The starting design was an 83-residue helical minibinder against a FeoA domain-containing protein from Erysipelotrichaceae.

Target sequence: MNASEMREQQLCEVIRVHMEEADTKRLFYLGIYEGAIIRLIQKAPLQDPYLFYVQGTHLILRKQDAQRIEVKCL

Starting binder: MSEIYKRLLKLYDENPEELEELALKYIAENDGKIGFVKAFFIFAHENGLSEEELNEFVEYVVEEYDFESKEEVEEIKEEILNQ

Backbone model:
């Protein structure tokens, strides 16, 4: 399951980030890495981008990035 | 997909922090749906979208979100753009 498939308010654990090294590092600095807990707050009207709550802050990700984040929902 | 929305996403990619700051502000003051809508209206306006283009975006918001009427979304737009 990937983060773009989360339901609103669903809480999930990040399992793996399937992106190139530069993008993976960028997400790591934003708090998205293996074991991180993320919550989907809201999808934009046209299903892109996505608003997440991560590490005590809000973070917006484009759908293409969310699709590369493998999650297990709790 | 709307050409207006594609343009907004391109503008977002060019300066992600602008929309993120707006979203954080308005989601803190509203629920996530209304906050995201307000943030997008301000972002679009500050990045040069015309009133006609914003009215087209209103149509998408009405179709995609469960608002009761177009007038409800138009009121949100007017409130934000007149602050």
């Amino acid at each position: 399951m990937n983060a773009s498939e989360m339901r609103e308010q669903q809480l999930c654990e990040v399992i793996r980030v399937h992106m190139e090294e530069a993008d993976t590092k960028r997400l790591f600095y934003l708090g998205i890495y293996e074991g991180a807990i993320i919550r989907l707050i809201q999808k934009a009207p046209l299903q892109d981008p996505y608003l997440f709550y991560v590490q005590g802050t809000h973070l917006i990700l484009r759908k293409q990035d969310a699709q590369r984040i493998e999650v297990k929902c709790l | 997909m709307s050409e207006i929305y594609k343009r907004l996403l391109k503008l977002y990619d060019e300066n992600p922090e602008e929309l993120e700051e707006l979203a954080l502000k308005y989601i803190a003051e509203n629920d996530g749906k209304i906050g995201f809508v307000k943030a997008f209206f301000i972002f679009a306006h500050e990045n040069g979208l015309s009133e006609e283009e914003l009215n087209e975006f209103v149509e998408y918001v009405v179709e995609e979100y469960d608002f009761e009427s177009k007038e409800e979304v138009e009121e949100i737009k007017e409130e934000i753009l007149n602050q």

The binder sat over the target's loop from Ala44 to Pro49 and the neighbouring strands. From its first helix, Tyr5 and Leu9 reached that loop, Tyr12 lay against target Ile60 and Arg62, and Asp13 formed a salt bridge with Arg62. Binder Glu20, Leu24 and Ile27 in helix 2 touched the strands, while Lys33, Phe36 and Phe40 in helix 3 ran from target Gln42 onto the loop. Binder Tyr60, Glu64 and Tyr65 gathered around target Pro45 and Leu46. Every structure here, and every gain, loss or tie, is a computational estimate rather than a measurement.

## V61L

The predicted affinity with V61L was an improvement over the starting design. In helix 4, binder Val61 had only grazed target Pro45, whereas leucine packed against it, probably because the longer side chain could reach the nonpolar ring. Helix 1 contacts shifted too: binder Leu8 and Leu9 picked up target Leu46, while Tyr5 lost its hydrogen bond to the backbone of target Asp48. This mutant became the current lead.

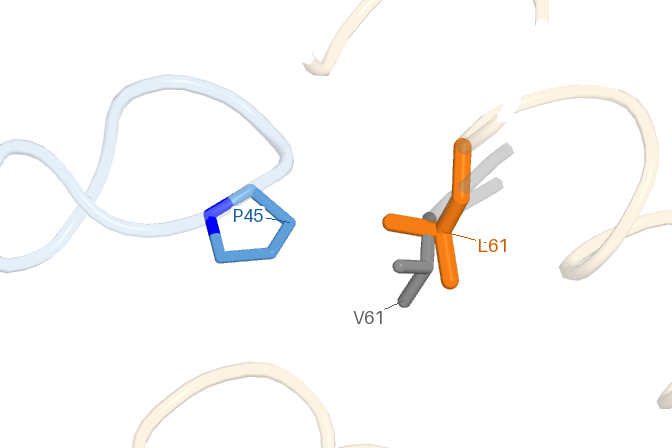
V61L beside target Pro45, with the old side chain gray, the new one orange and target residues blue. The close-ups each come from a single predicted structure, whose polar contacts are dashed; a bond that most other predictions lack is treated as absent in the text.

## E20D

Against the current lead, the E20D mutant tied on predicted affinity. Binder Glu20 in helix 2 had rested on target Ile60, and the shorter aspartate kept the charge but only brushed Ile60 and Pro49. That packing apparently contributed little, and Glu20 stayed.

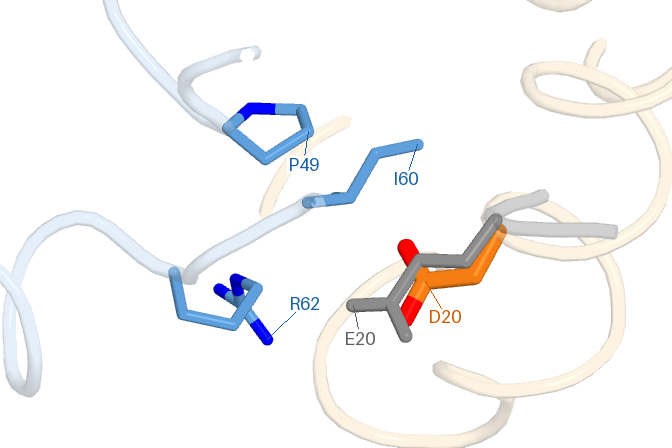
E20D with target Pro49, Ile60 and Arg62.

## F36R

Adding F36R was expected to make binding much weaker. Binder Phe36 in helix 3 had covered target Gln42, Lys43, Ala44, Pro45, Pro49 and Leu51. With arginine, the complex could not be placed with confidence, so there were no reliable new contacts to read. A flexible, charged side chain was presumably a poor substitute for a flat ring on this largely nonpolar patch.

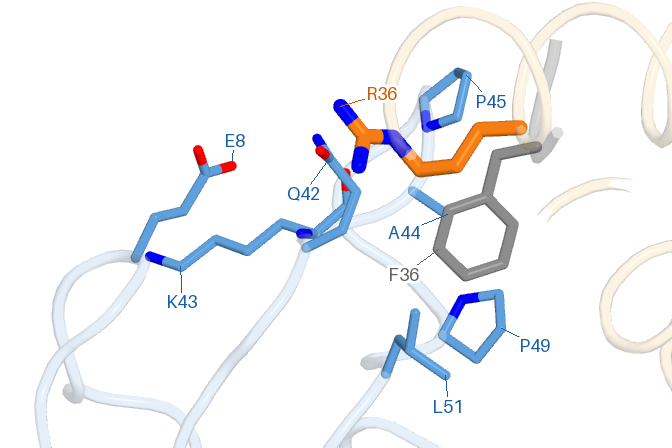
F36R laid onto the earlier design's pose, with target residues including Gln42, Ala44, Pro45, Pro49 and Leu51.

## E20R

Under E20R, the binder's computed affinity moved downward. Arginine still packed on target Ile60, as glutamate had, but binder Tyr12 lost its packing against target Arg62. The charge reversal may have been responsible, since it put a positive group near target Arg26 and Arg62.

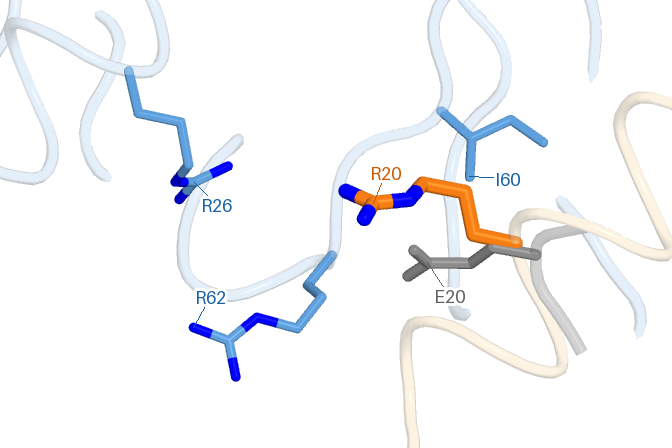
E20R with target Arg26, Ile60 and Arg62.

## G32P

For G32P, the prediction was an improvement over the current lead. Binder Gly32, at the start of helix 3, had hardly reached target Gln42 and Leu51; proline packed on both and on Ile41. Binder Tyr60 also gained target Pro45, although the backbone hydrogen bond from binder Lys33 to target Gln42 disappeared. Proline often suits the first turn of a helix, and here it likely added both rigidity and nonpolar surface. The mutation was carried forward.

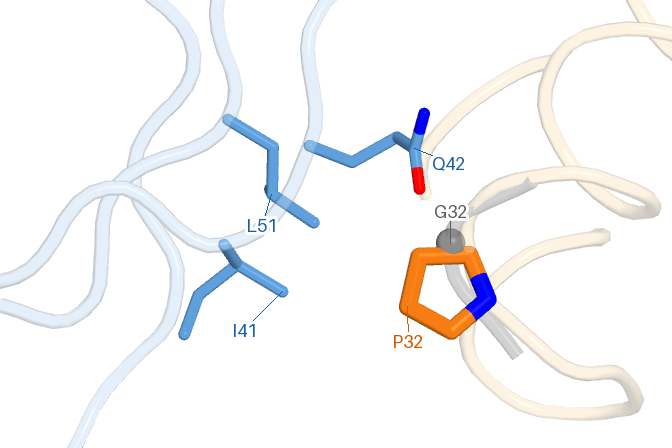
G32P with target Ile41, Gln42 and Leu51.

## F36L

The F36L mutant lost heavily to the current lead on modelled affinity. Leucine kept target Gln42 and Ala44 but gave up Lys43, Pro45, Pro49 and Leu51. Binder Pro32 also came off target Gln42, and binder Tyr60 off Pro45. Being hydrophobic was evidently not enough, and the patch seemed to need the breadth of the phenyl ring.

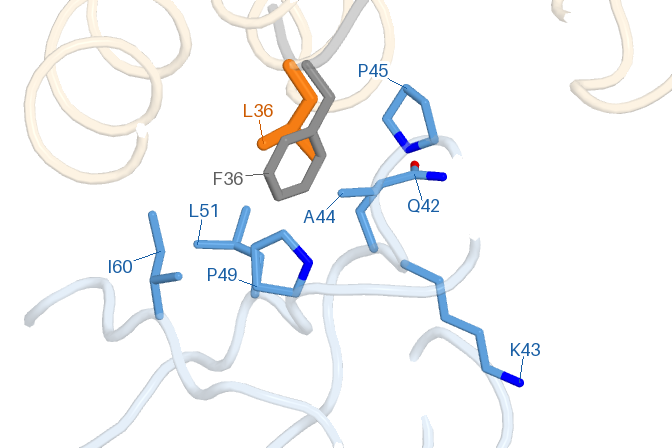
F36L with target residues including Gln42, Ala44, Pro45, Pro49 and Leu51.

## Y5E and K77M

Adding Y5E and K77M together was predicted to make binding much tighter. In helix 1, binder Glu5 packed on target Leu46 just as tyrosine had, and position 77 in helix 5 had no lasting contact with the target as either lysine or methionine. The contacts did not explain the gain. Both mutations made the binder's net charge more negative, which might have mattered, but neither was tested alone. The pair went into the current lead.

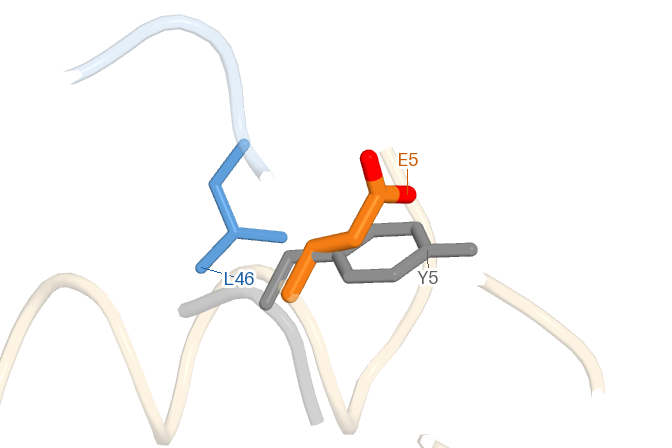
Y5E beside target Leu46.

## L22A

Under L22A, predicted affinity essentially did not move. Binder position 22 in helix 2 stayed clear of the target with either side chain, so trimming it removed nothing from the interface. Leu22 was retained.

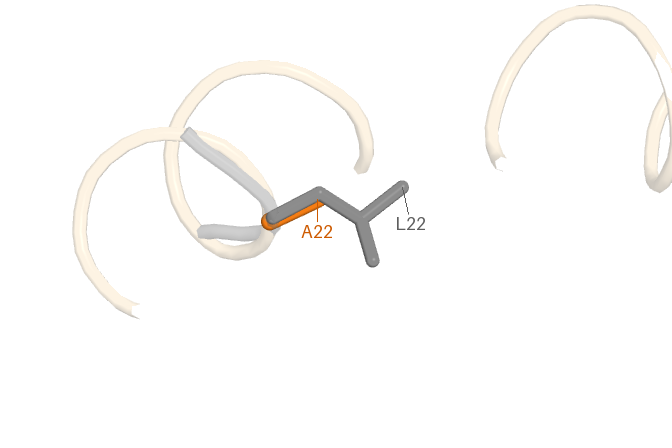
L22A, with no target residue close enough to be drawn.

## F36G

The estimate for F36G was a steep decline in affinity from the current lead. Binder Phe36 by then spanned the target's Gln42 to Pro45 stretch, Pro49, Leu51 and Ile60, and the glycine mutant gave no trustworthy binding arrangement. Removing the side chain probably left a hole in the middle of the interface, and glycine may also have loosened the helix.

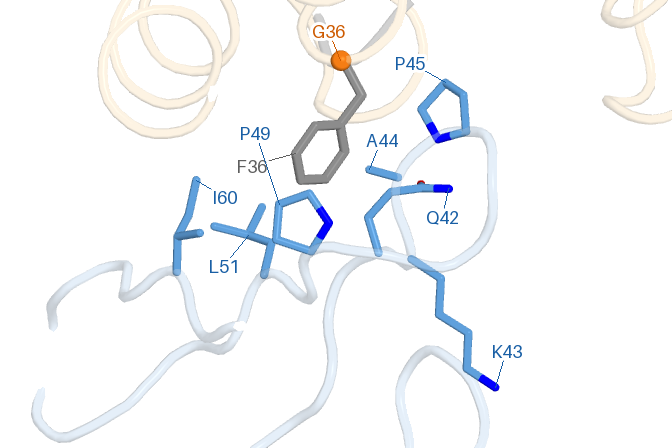
F36G with target residues including Gln42, Ala44, Pro45, Leu51 and Ile60.

## F36H

Against the current lead, the F36H mutant lost by a wide margin on computed affinity. Histidine held on to target Gln42, Ala44, Pro45 and Leu51 but missed Lys43, Pro49 and Ile60, and binder Tyr60 slipped off Pro45. Its ring is aromatic, but was probably too small and polar to stand in for phenylalanine.

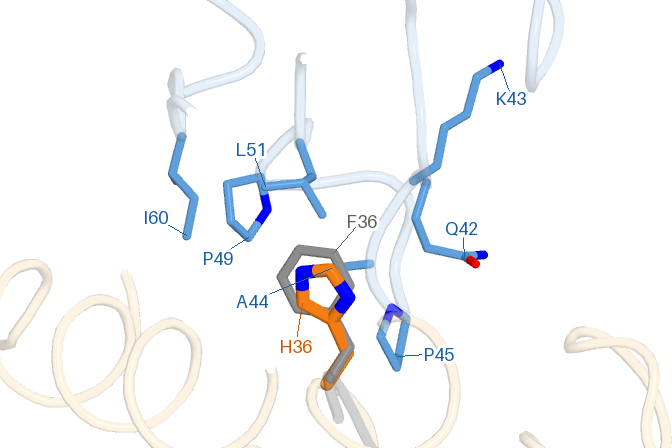
F36H with target residues including Ala44, Pro45, Pro49, Leu51 and Ile60.

## P16D

Adding P16D was expected to leave binding about the same. Binder Pro16 in helix 2 only skimmed target Arg62, and so did aspartate. An acid near an arginine can look promising, but no salt bridge formed, and Pro16 remained.

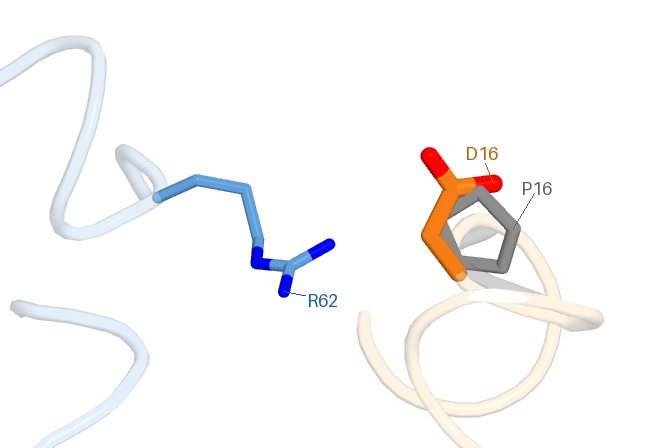
P16D near target Arg62.

## P32F

Under P32F, modelled affinity went down. Phenylalanine kept the binder's contacts with target Ile41, Gln42 and Leu51 and added His58. However, binder Phe36 lost target Lys43, and binder Tyr60 lost Pro45. The bulkier ring may have disturbed how its neighbours sat, while also giving up proline's backbone restraint.

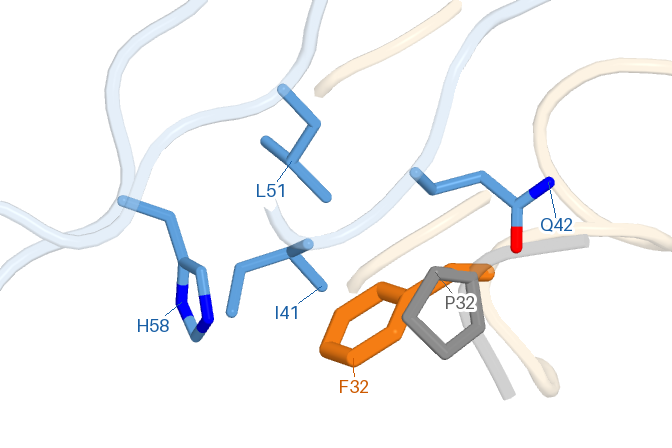
P32F with target Ile41, Gln42, Leu51 and His58.

## K33R

With K33R, the prediction showed no real departure from the current lead. Binder Lys33 in helix 3 made only glancing contact with target Gln42, while arginine packed against it. This swap of one long, positive side chain for another apparently added little, and it was not kept.

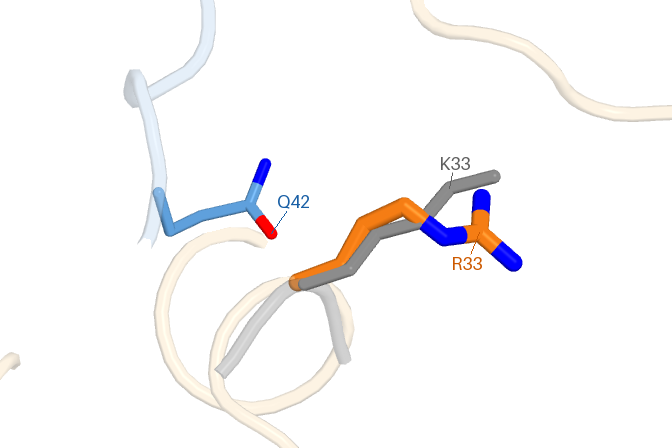
K33R beside target Gln42.

## F40L

The F40L mutant fell far behind the current lead on predicted affinity. Binder Phe40 in helix 3 had lain across target Ala44, Pro45, Leu46 and Pro49, but leucine reached only Pro45. Binder Phe57 and Tyr60 lost Pro45 as well. This suggested that the large ring both covered the target loop and supported the aromatic residues around it.

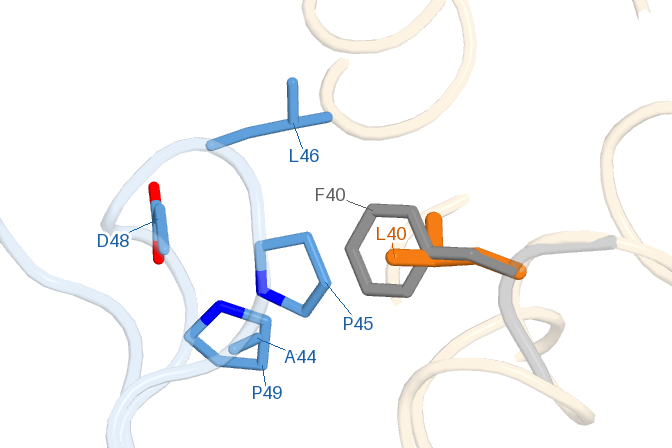
F40L with target Ala44, Pro45, Leu46, Asp48 and Pro49.

## P32G and Y60S

Combining P32G with Y60S was expected to make binding much weaker. Glycine gave up the binder's packing on target Ile41, Gln42 and Leu51, though the backbone hydrogen bond from binder Lys33 to Gln42 returned. In helix 4, binder Tyr60 had packed on target Pro45 and Leu46 and hydrogen-bonded to the Leu46 backbone; serine did none of this. Binder Phe57 also left Pro45. The earlier G32P result suggested that the reversal cost something, but the share due to Y60S could not be isolated.

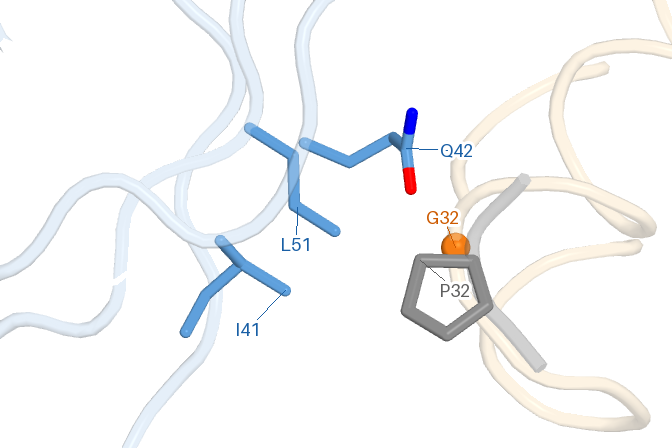
P32G with target Ile41, Gln42 and Leu51.

## L8M and K33T

Under L8M plus K33T, computed affinity dropped. Binder Met8 in helix 1 packed on target Leu46 as leucine had, and binder Thr33 made a hydrogen bond to target Gln42, which lysine had scarcely touched. Meanwhile, binder Phe36 lost target Pro49, and Phe57 and Tyr60 lost Pro45. The lost packing may have outweighed the new bond, but neither mutation could be singled out as the cause.

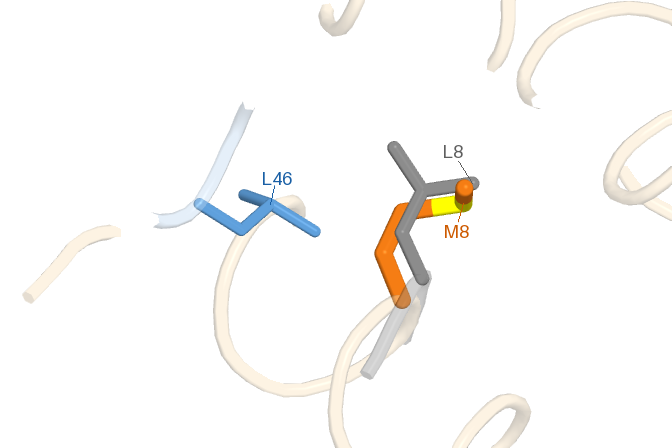
L8M beside target Leu46.

## E29D and F36I

The predicted affinity for E29D with F36I was a decline from the current lead. Binder position 29 in helix 2 made no consistent target contact before or after. Ile36 retained target Gln42, Ala44 and Leu51 but lost Lys43, Pro45, Pro49 and Ile60, and binder Pro32 and Tyr60 shed contacts too. Given the other Phe36 mutants, F36I was the likelier cause, though it was not tested alone. The contacts did not show why this drop was milder than with leucine.

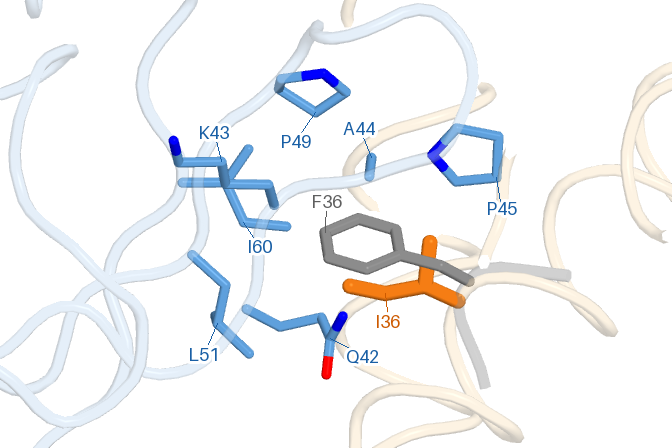
F36I with target residues including Gln42, Ala44, Pro45, Pro49 and Leu51.

## E20T

Against the current lead, the E20T mutant tied on modelled affinity. Threonine packed on target Ile60 as binder Glu20 had, and the lead was unchanged. Alongside E20D and E20R, this suggested that the position did not require a negative charge but was poorly suited to a long, positive side chain.

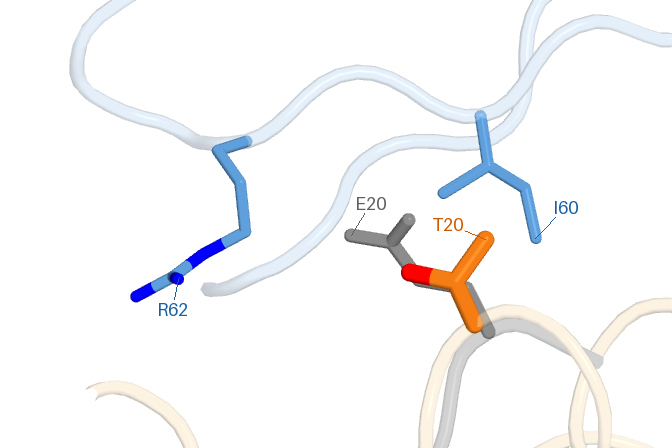
E20T with target Ile60 and Arg62.

## What the predictions favored

The best design carried Y5E, G32P, V61L and K77M. It had a confidently modelled interface and was predicted to bind far better than the starting design.

Final binder: MSEIEKRLLKLYDENPEELEELALKYIAENDPKIGFVKAFFIFAHENGLSEEELNEFVEYLVEEYDFESKEEVEEIMEEILNQ

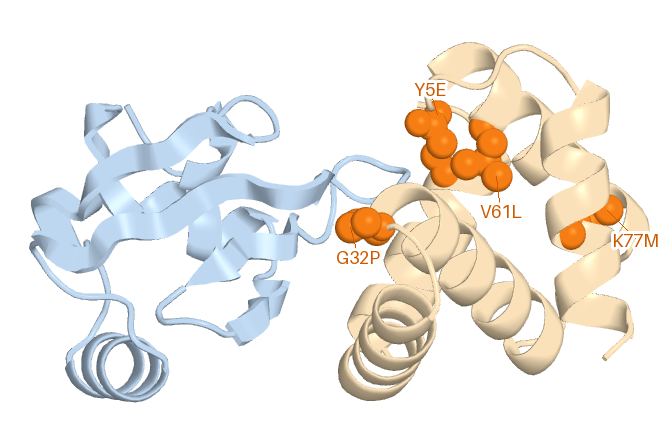
The final complex, with the target pale blue, the binder pale orange and side chains that differ from the start as orange spheres.

The predictions favored broad, nonpolar coverage of the target's Ala44 to Pro49 loop and the strands beside it. Binder Phe36 and Phe40 carried that coverage, and every replacement tried at either position came with a loss. Binder Phe57, Tyr60 and Leu61 completed the packing around target Pro45, with leucine preferred to valine at 61. Many of the mutants predicted to be weaker lost the contact between Tyr60 and Pro45. At binder position 32, compact, rigid proline suited target Ile41, Gln42 and Leu51 better than glycine or phenylalanine.

Around that core, binder Tyr12 and Asp13 engaged target Arg62, and binder Tyr65 hydrogen-bonded to target Gln42 and the Lys43 backbone, though none of these was mutated. Glu5 and Met77 were favored as a pair, for reasons the contacts left open. Binder positions 16, 20, 22 and 33 each tolerated at least one substitution without a predicted gain. The things to avoid were smaller or more polar side chains at 36, a smaller one at 40, extra bulk at 32, arginine at 20, and new peripheral contacts that came at the expense of packing on the target's loop.